# Sizing up side chains on a minibinder for a CobQ/CobB/MinD/ParA protein

The surface covered by this binder is mostly helical, with exposed hydrophobic side chains, a run of acidic residues, a few basic ones and a glycine-containing loop. It belongs to a CobQ/CobB/MinD/ParA family protein from Chroococcidiopsidales, and the sequence shown may be one domain of it.

Target: MSNRKILSHKIYAVVNQKGGAGKSTTAGHLAYWLNQQCAAIFVDADGQQSGSPWMQDLGINIVQMHDPEQLFEELPVLARQYDAVVVDGPGNAGEITKSILGRCDIAIVPNRPSEFDLRSSGTIVQFVRHVRELRGGMPEAVLFLNAAKGKRSVLLREAQEALSDCPLKLSKIVINDLTCITDAPGQRKTVFQMRSEQALSAATAYNNLFKEVLQVLHDKKIS

Starting 90-residue minibinder: MTDKELARKVLDLLFSGKSAPETAREHEAVFKQFLADNPDTSPEASRLTEEKLAAYEKAVAAGAPEEEQHIALWEFNTTPIDQKAAEDRQ

Modelled complex:
């Protein structure tokens, strides 16, 4: 019996507006989390290739693709071969990001509380809105606040308030700025494989975020 | 025209800002040129692409909701690329 929690043949894209927002760390944890439940492949579309050695250490299938035409052609092919395709998008929004959004089922957008673009005209928001018009409502999208400094709740609250009118769904899950998260690639692990109290906290937050991502996809069943 | 050139033209059309009817007409012309340049194109790929165009035209004629029309148009615009990519992998 297939795992009914994971919709087969779905493309999860992790994209951001600018670098440093935790895109590759998020993509790697998502790929690991999915690969424990189904056959997953990691697509490294980031020019810095920071996720590729990490995925290899984790034993997760990986391909590199940086050409917008190739991504547009090949992502659906990969989705027929794997239950889950996780795309680690480029550092800056552009042509590669447009190609990925044209094919993905869900866009997952990490944002820092201190550096978030507070206007609904942010590049990623506009790309998703445009693609939704072209694709008749796809992709789904979830924004979340990443690398929050828990003791500076003023910035977190201000970011959440500024995002209250965003047309994209803002997750209530916040990923804190924890050393175990930033150290994960160097330790050749994810926080799901660590035992510290910080790692347990981070793993719980990621698990809740990724369950929300799956729930969004389940609620949008169009087939 | 090559597979890469077809993909680029489709991407350009999809993000051009043109209306849905304008996009459909231009993509149909691009697709016809692709077939003329590639006589080995699978009859199945050609048939499926024409089927998607007919579905779009039917949705428009019926006055279907815009979302339905856009889904059908998206399928028409992307089917030649999807079929070619799948065939090249086999």

All structures and binding effects here were computed, not measured. The binder met the target through its first and fourth helices. Each mutant was built on the best design so far, called the template, and all mutations were in the binder.

## 1. Glu67→Thr

Given Glu67→Thr, the mutant was expected to fall short of the template in binding. Glu67, in helix 4, had rested against the target's Gly136, whereas threonine found no lasting partner, perhaps for lack of reach. The binder shifted and lost other contacts, including His70's hydrogen bond to the target's Glu133 backbone.

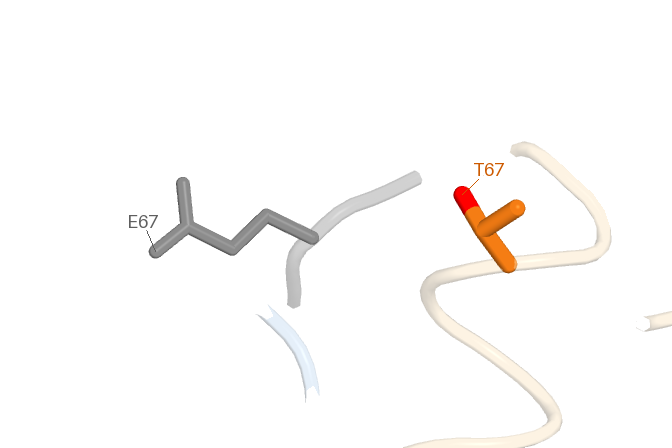
Glu67→Thr, with the old binder laid onto the new pose; old side chains are gray, new ones orange and target residues, when close enough to draw, blue. Only one of the repeated predictions is pictured each time, with dashes for its possible hydrogen bonds; only those that persist from model to model count as bonds in the text.

## 2. Leu11→Phe/Asp82→Trp

The predicted effect of Leu11→Phe/Asp82→Trp was unfavorable for binding. In helix 1, Phe11 kept the target's Phe72 but exchanged Glu69 for Glu95 and Ser99. In helix 4, Trp82 only grazed the target's Glu73 and Arg103, giving up a salt bridge to the latter. Either mutation could have been responsible.

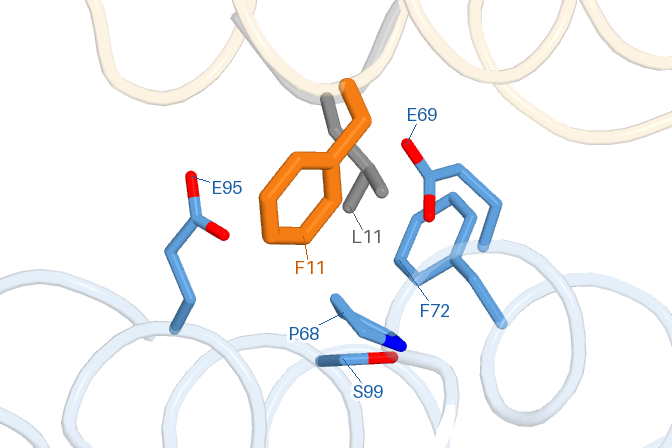
Leu11→Phe with target Glu69, Phe72, Glu95 and Ser99.

## 3. Lys4→Tyr/Arg8→Phe

Against the template, Lys4→Tyr/Arg8→Phe was predicted to bind far more weakly. In helix 1, Lys4 had formed a salt bridge with the target's Asp67, and Arg8 with its Glu69 and Glu95. The mutant could not be placed reliably, plausibly because uncharged rings cannot replace those pairings.

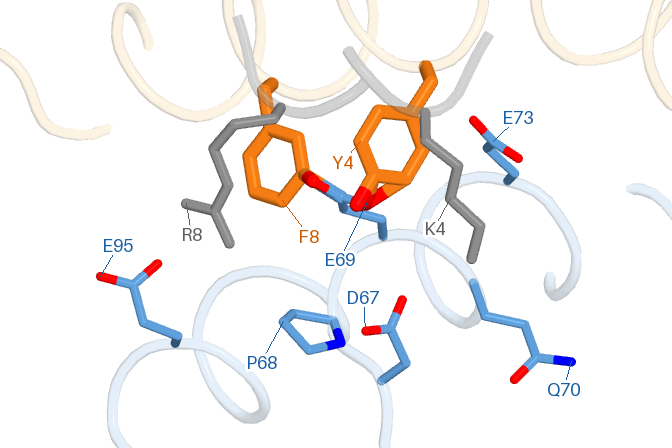
Lys4→Tyr/Arg8→Phe with target Asp67, Glu69 and Glu95.

## 4. Asp82→Arg

With Asp82→Arg, binding was expected to fall far below the template's. The swap put a positive charge where aspartate had paired with the target's Arg103. Repulsion is a likely explanation, though no dependable bound structure emerged.

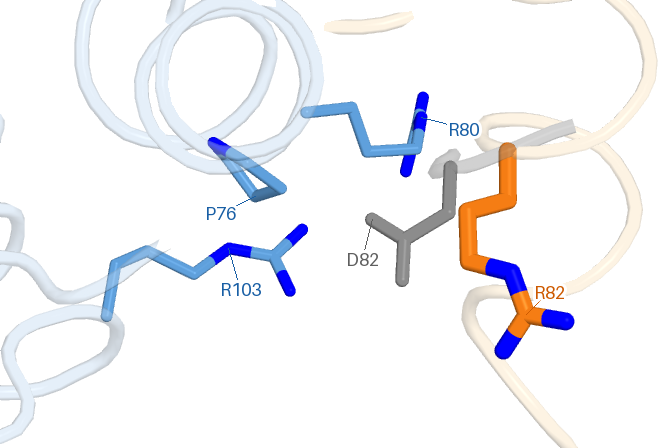
Asp82→Arg laid onto the template's pose, with target Pro76, Arg80 and Arg103.

## 5. Ile71→Arg

The computed effect of Ile71→Arg was favorable for binding. Isoleucine, in helix 4, had leaned on the target's Gly136, while arginine hydrogen-bonded to that residue's backbone. Glycine leaves its backbone accessible, which probably suited a long hydrogen-bond donor. This mutant became the template.

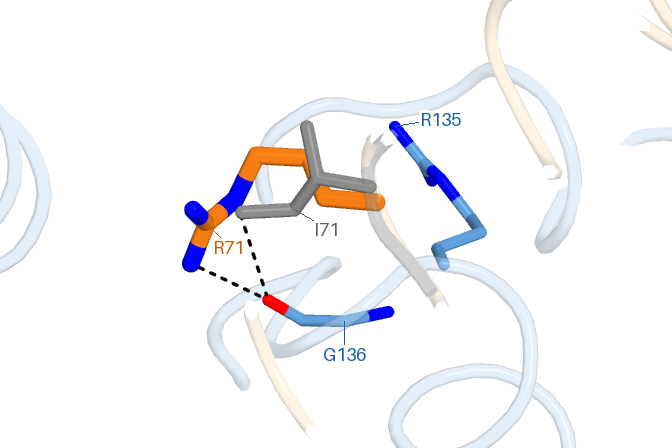
Ile71→Arg with target Arg135 and Gly136.

## 6. Glu67→Leu/Ile81→Trp

Compared with the template, Glu67→Leu/Ile81→Trp was far weaker in modelled binding. Glu67 had touched the target's Gly136, and Ile81, also in helix 4, its Phe72 and Glu73. Neither replacement held a contact, and the binder moved, taking its Phe15 and Trp74 off the target's Leu134. Tryptophan may have been too bulky, but this pair alone could not establish that.

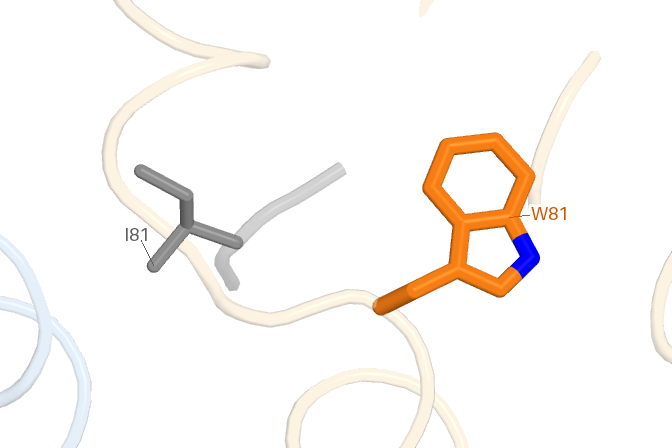
Ile81→Trp, with the old binder laid onto the new pose.

## 7. Ser46→Ile/His70→Asn

Given Ser46→Ile/His70→Asn, the mutant was expected to surpass the template in binding. Position 46, in helix 3, had no stable target contact before or after, and Asn70, in helix 4, kept histidine's hydrogen bond to the target's Glu133 backbone. The binder's Asp3 no longer sat near the target's like-charged Glu73, but the source of the gain was unclear. Both mutations were carried forward.

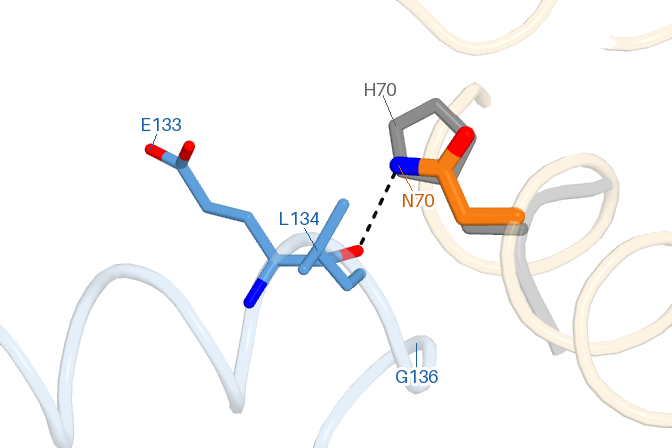
His70→Asn with target Glu133, Leu134 and Gly136.

## 8. Thr23→Lys

Thr23→Lys had a favorable predicted effect on binding. Threonine, in helix 2, had made no regular target contact, and the longer lysine just brushed the target's Leu134. The binder's Asp3 also returned to the vicinity of the target's Glu73, so the contacts hardly explained the gain. Lys23 joined the template.

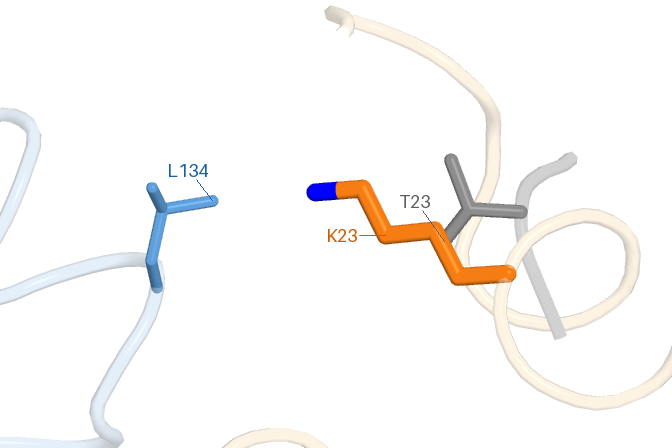
Thr23→Lys with target Leu134.

## 9. Phe15→Glu

Relative to the template, Phe15→Glu was computed to bind far more weakly. The ring, in helix 1, had nestled against the target's Lys98, Val131 and Leu134. The mutant's placement was uncertain, probably because a carboxylate is costly to bury against such a greasy patch.

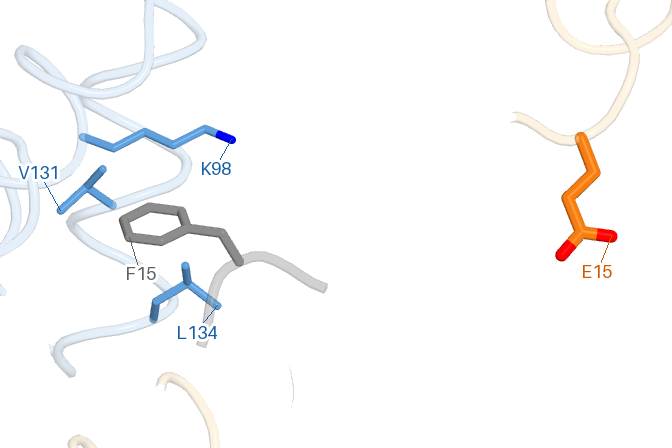
Phe15→Glu laid onto the template's pose, with target Lys98, Val131 and Leu134.

## 10. Ala45→Leu

With Ala45→Leu, the mutant was expected to bind less well than the template. Neither residue at this helix 3 position engaged the target. The binder's Leu11 gained a contact with the target's Pro68, which left the decline unexplained.

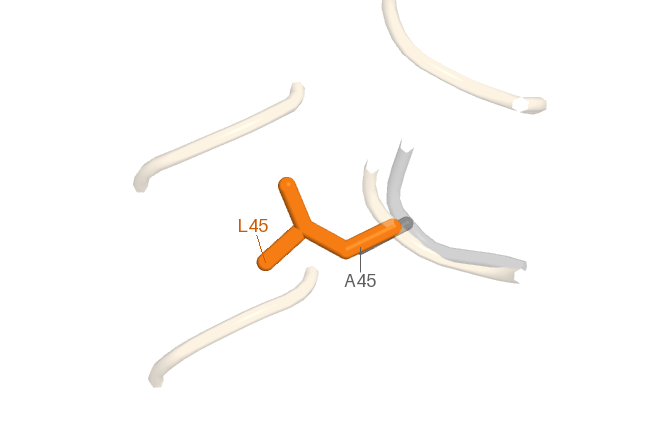
Ala45→Leu, with no target residue near enough to draw.

## 11. Glu67→Leu

The modelled effect of Glu67→Leu was about neutral for binding. Leucine lay against the target's Gly136 as glutamate had, suggesting that the contact needed no charge. This also pointed to Trp81 as the main problem in mutant 6, although the template had since changed. Glu67 stayed.

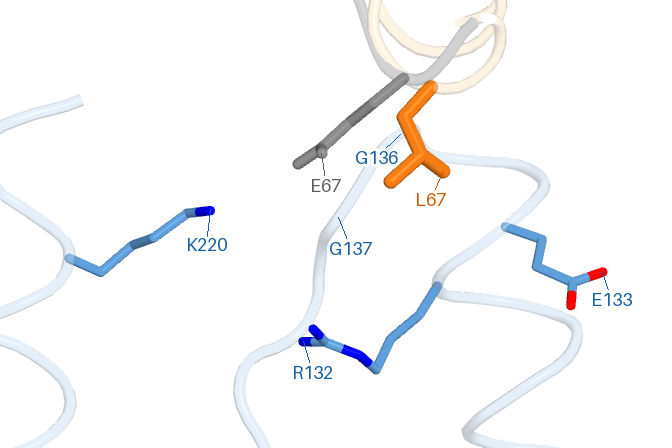
Glu67→Leu with target Glu133, Gly136, Gly137 and Lys220.

## 12. Glu67→His

Set against the template, Glu67→His was roughly equivalent in predicted binding. Histidine also preserved the contact with the target's Gly136, which the shorter, beta-branched threonine had lost. The template was unchanged.

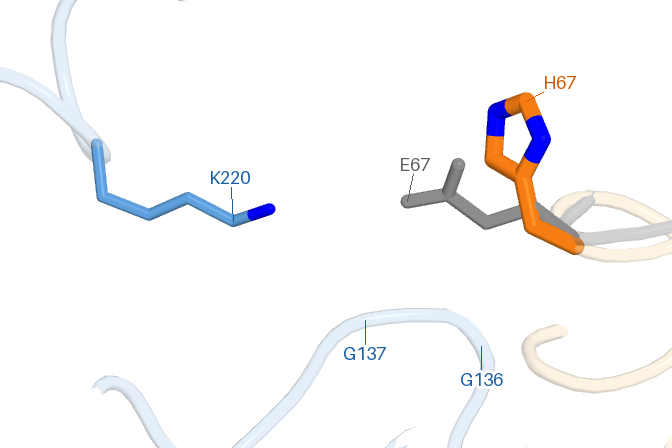
Glu67→His with target Gly136, Gly137 and Lys220.

## 13. Asp82→Glu

Given Asp82→Glu, the mutant was expected to trail the template in binding. Glutamate kept the salt bridge to the target's Arg103 and added a contact with its Pro76. Those contacts did not explain the drop, though the longer, more flexible side chain may have fitted less comfortably.

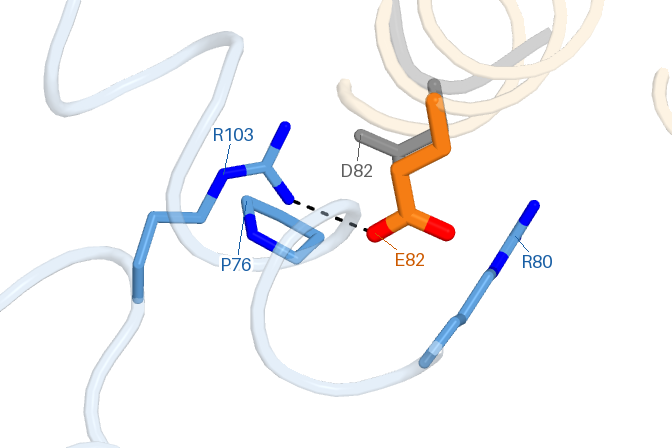
Asp82→Glu with target Pro76, Arg80 and Arg103.

## 14. Ile81→Arg

The predicted effect of Ile81→Arg was strongly unfavorable for binding. Isoleucine had fitted against the target's Phe72 and Glu73, and the mutant yielded no trustworthy binding arrangement. Together with the tryptophan mutant, this suggested a preference for a compact hydrophobic side chain, despite the acid nearby.

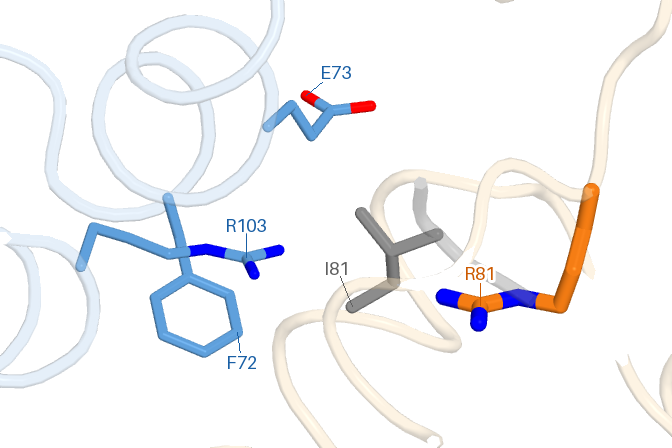
Ile81→Arg laid onto the template's pose, with target Phe72, Glu73 and Arg103.

## 15. Asp3→Asn

Asp3→Asn and the template were about equal in computed binding. In helix 1, asparagine replaced a like-charge encounter with the target's Glu73 with packing and a hydrogen bond. Water may already have screened the repulsion, leaving little to gain. Asp3 was retained.

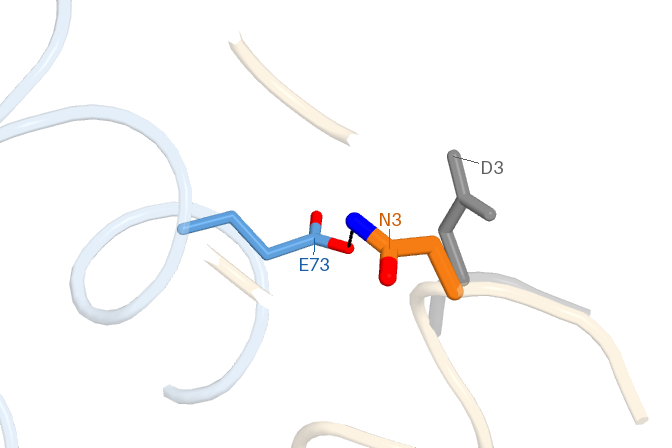
Asp3→Asn with target Glu73.

## 16. Asp82→Ala/Arg89→Pro

With Asp82→Ala/Arg89→Pro, binding was expected to fall short of the template's. Ala82 lost the salt bridge to the target's Arg103, only skimming it and Arg80, and the binder's Thr78 also lost touch with Arg103. Pro89, late in helix 4, gave up a salt bridge to the target's Glu74 and contact with its Val77. The two effects could not be separated.

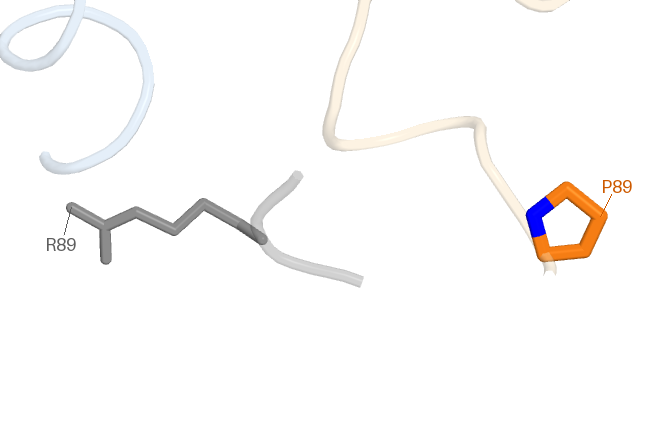
Arg89→Pro, with the old binder laid onto the new pose.

## What this target wants

The best design was mutant 8, carrying Thr23→Lys/Ser46→Ile/His70→Asn/Ile71→Arg. It was predicted to bind far better than the start, with a confidently modelled interface.

Final sequence: MTDKELARKVLDLLFSGKSAPEKAREHEAVFKQFLADNPDTSPEAIRLTEEKLAAYEKAVAAGAPEEEQNRALWEFNTTPIDQKAAEDRQ

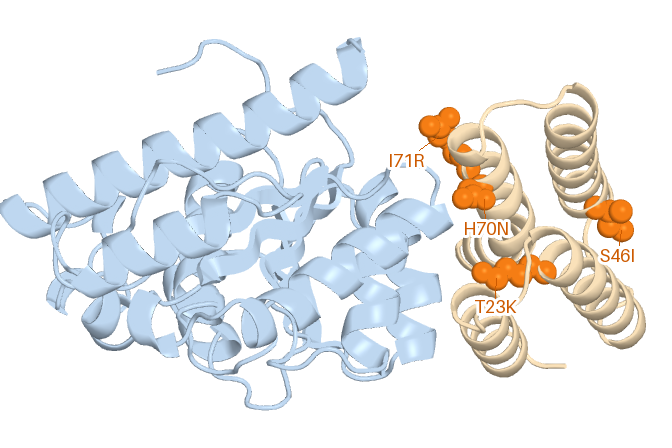
The final complex, with the target pale blue, the binder pale orange and side chains that differ from the start as orange spheres.

The predictions favored a hydrophobic center. The binder's Leu11, Leu14, Trp74, Thr78 and Ile81 gathered around the target's Phe72, while the binder's Phe15 and Trp74 covered the target's Leu134. An aromatic ring suited position 15 and a compact hydrophobe suited 81, whereas 14, 74 and 78 were never varied.

Around that center, the predictions favored complementary charges: basic side chains at binder positions 4 and 8, and aspartate at 82 facing the target's Arg103. The binder's Arg89 added a salt bridge, though its value was never isolated. Near the target's loop, Asn70 and Arg71 of the binder supplied hydrogen bonds to backbone, and position 67 accepted glutamate, leucine or histidine. Lysine was preferred at 23 for unclear reasons.

The changes to avoid, by these predictions, were glutamate at 15, arginine or probably tryptophan at 81, threonine at 67, leucine at 45, removing the charges at 4 and 8 together, and replacing Asp82, even with glutamate.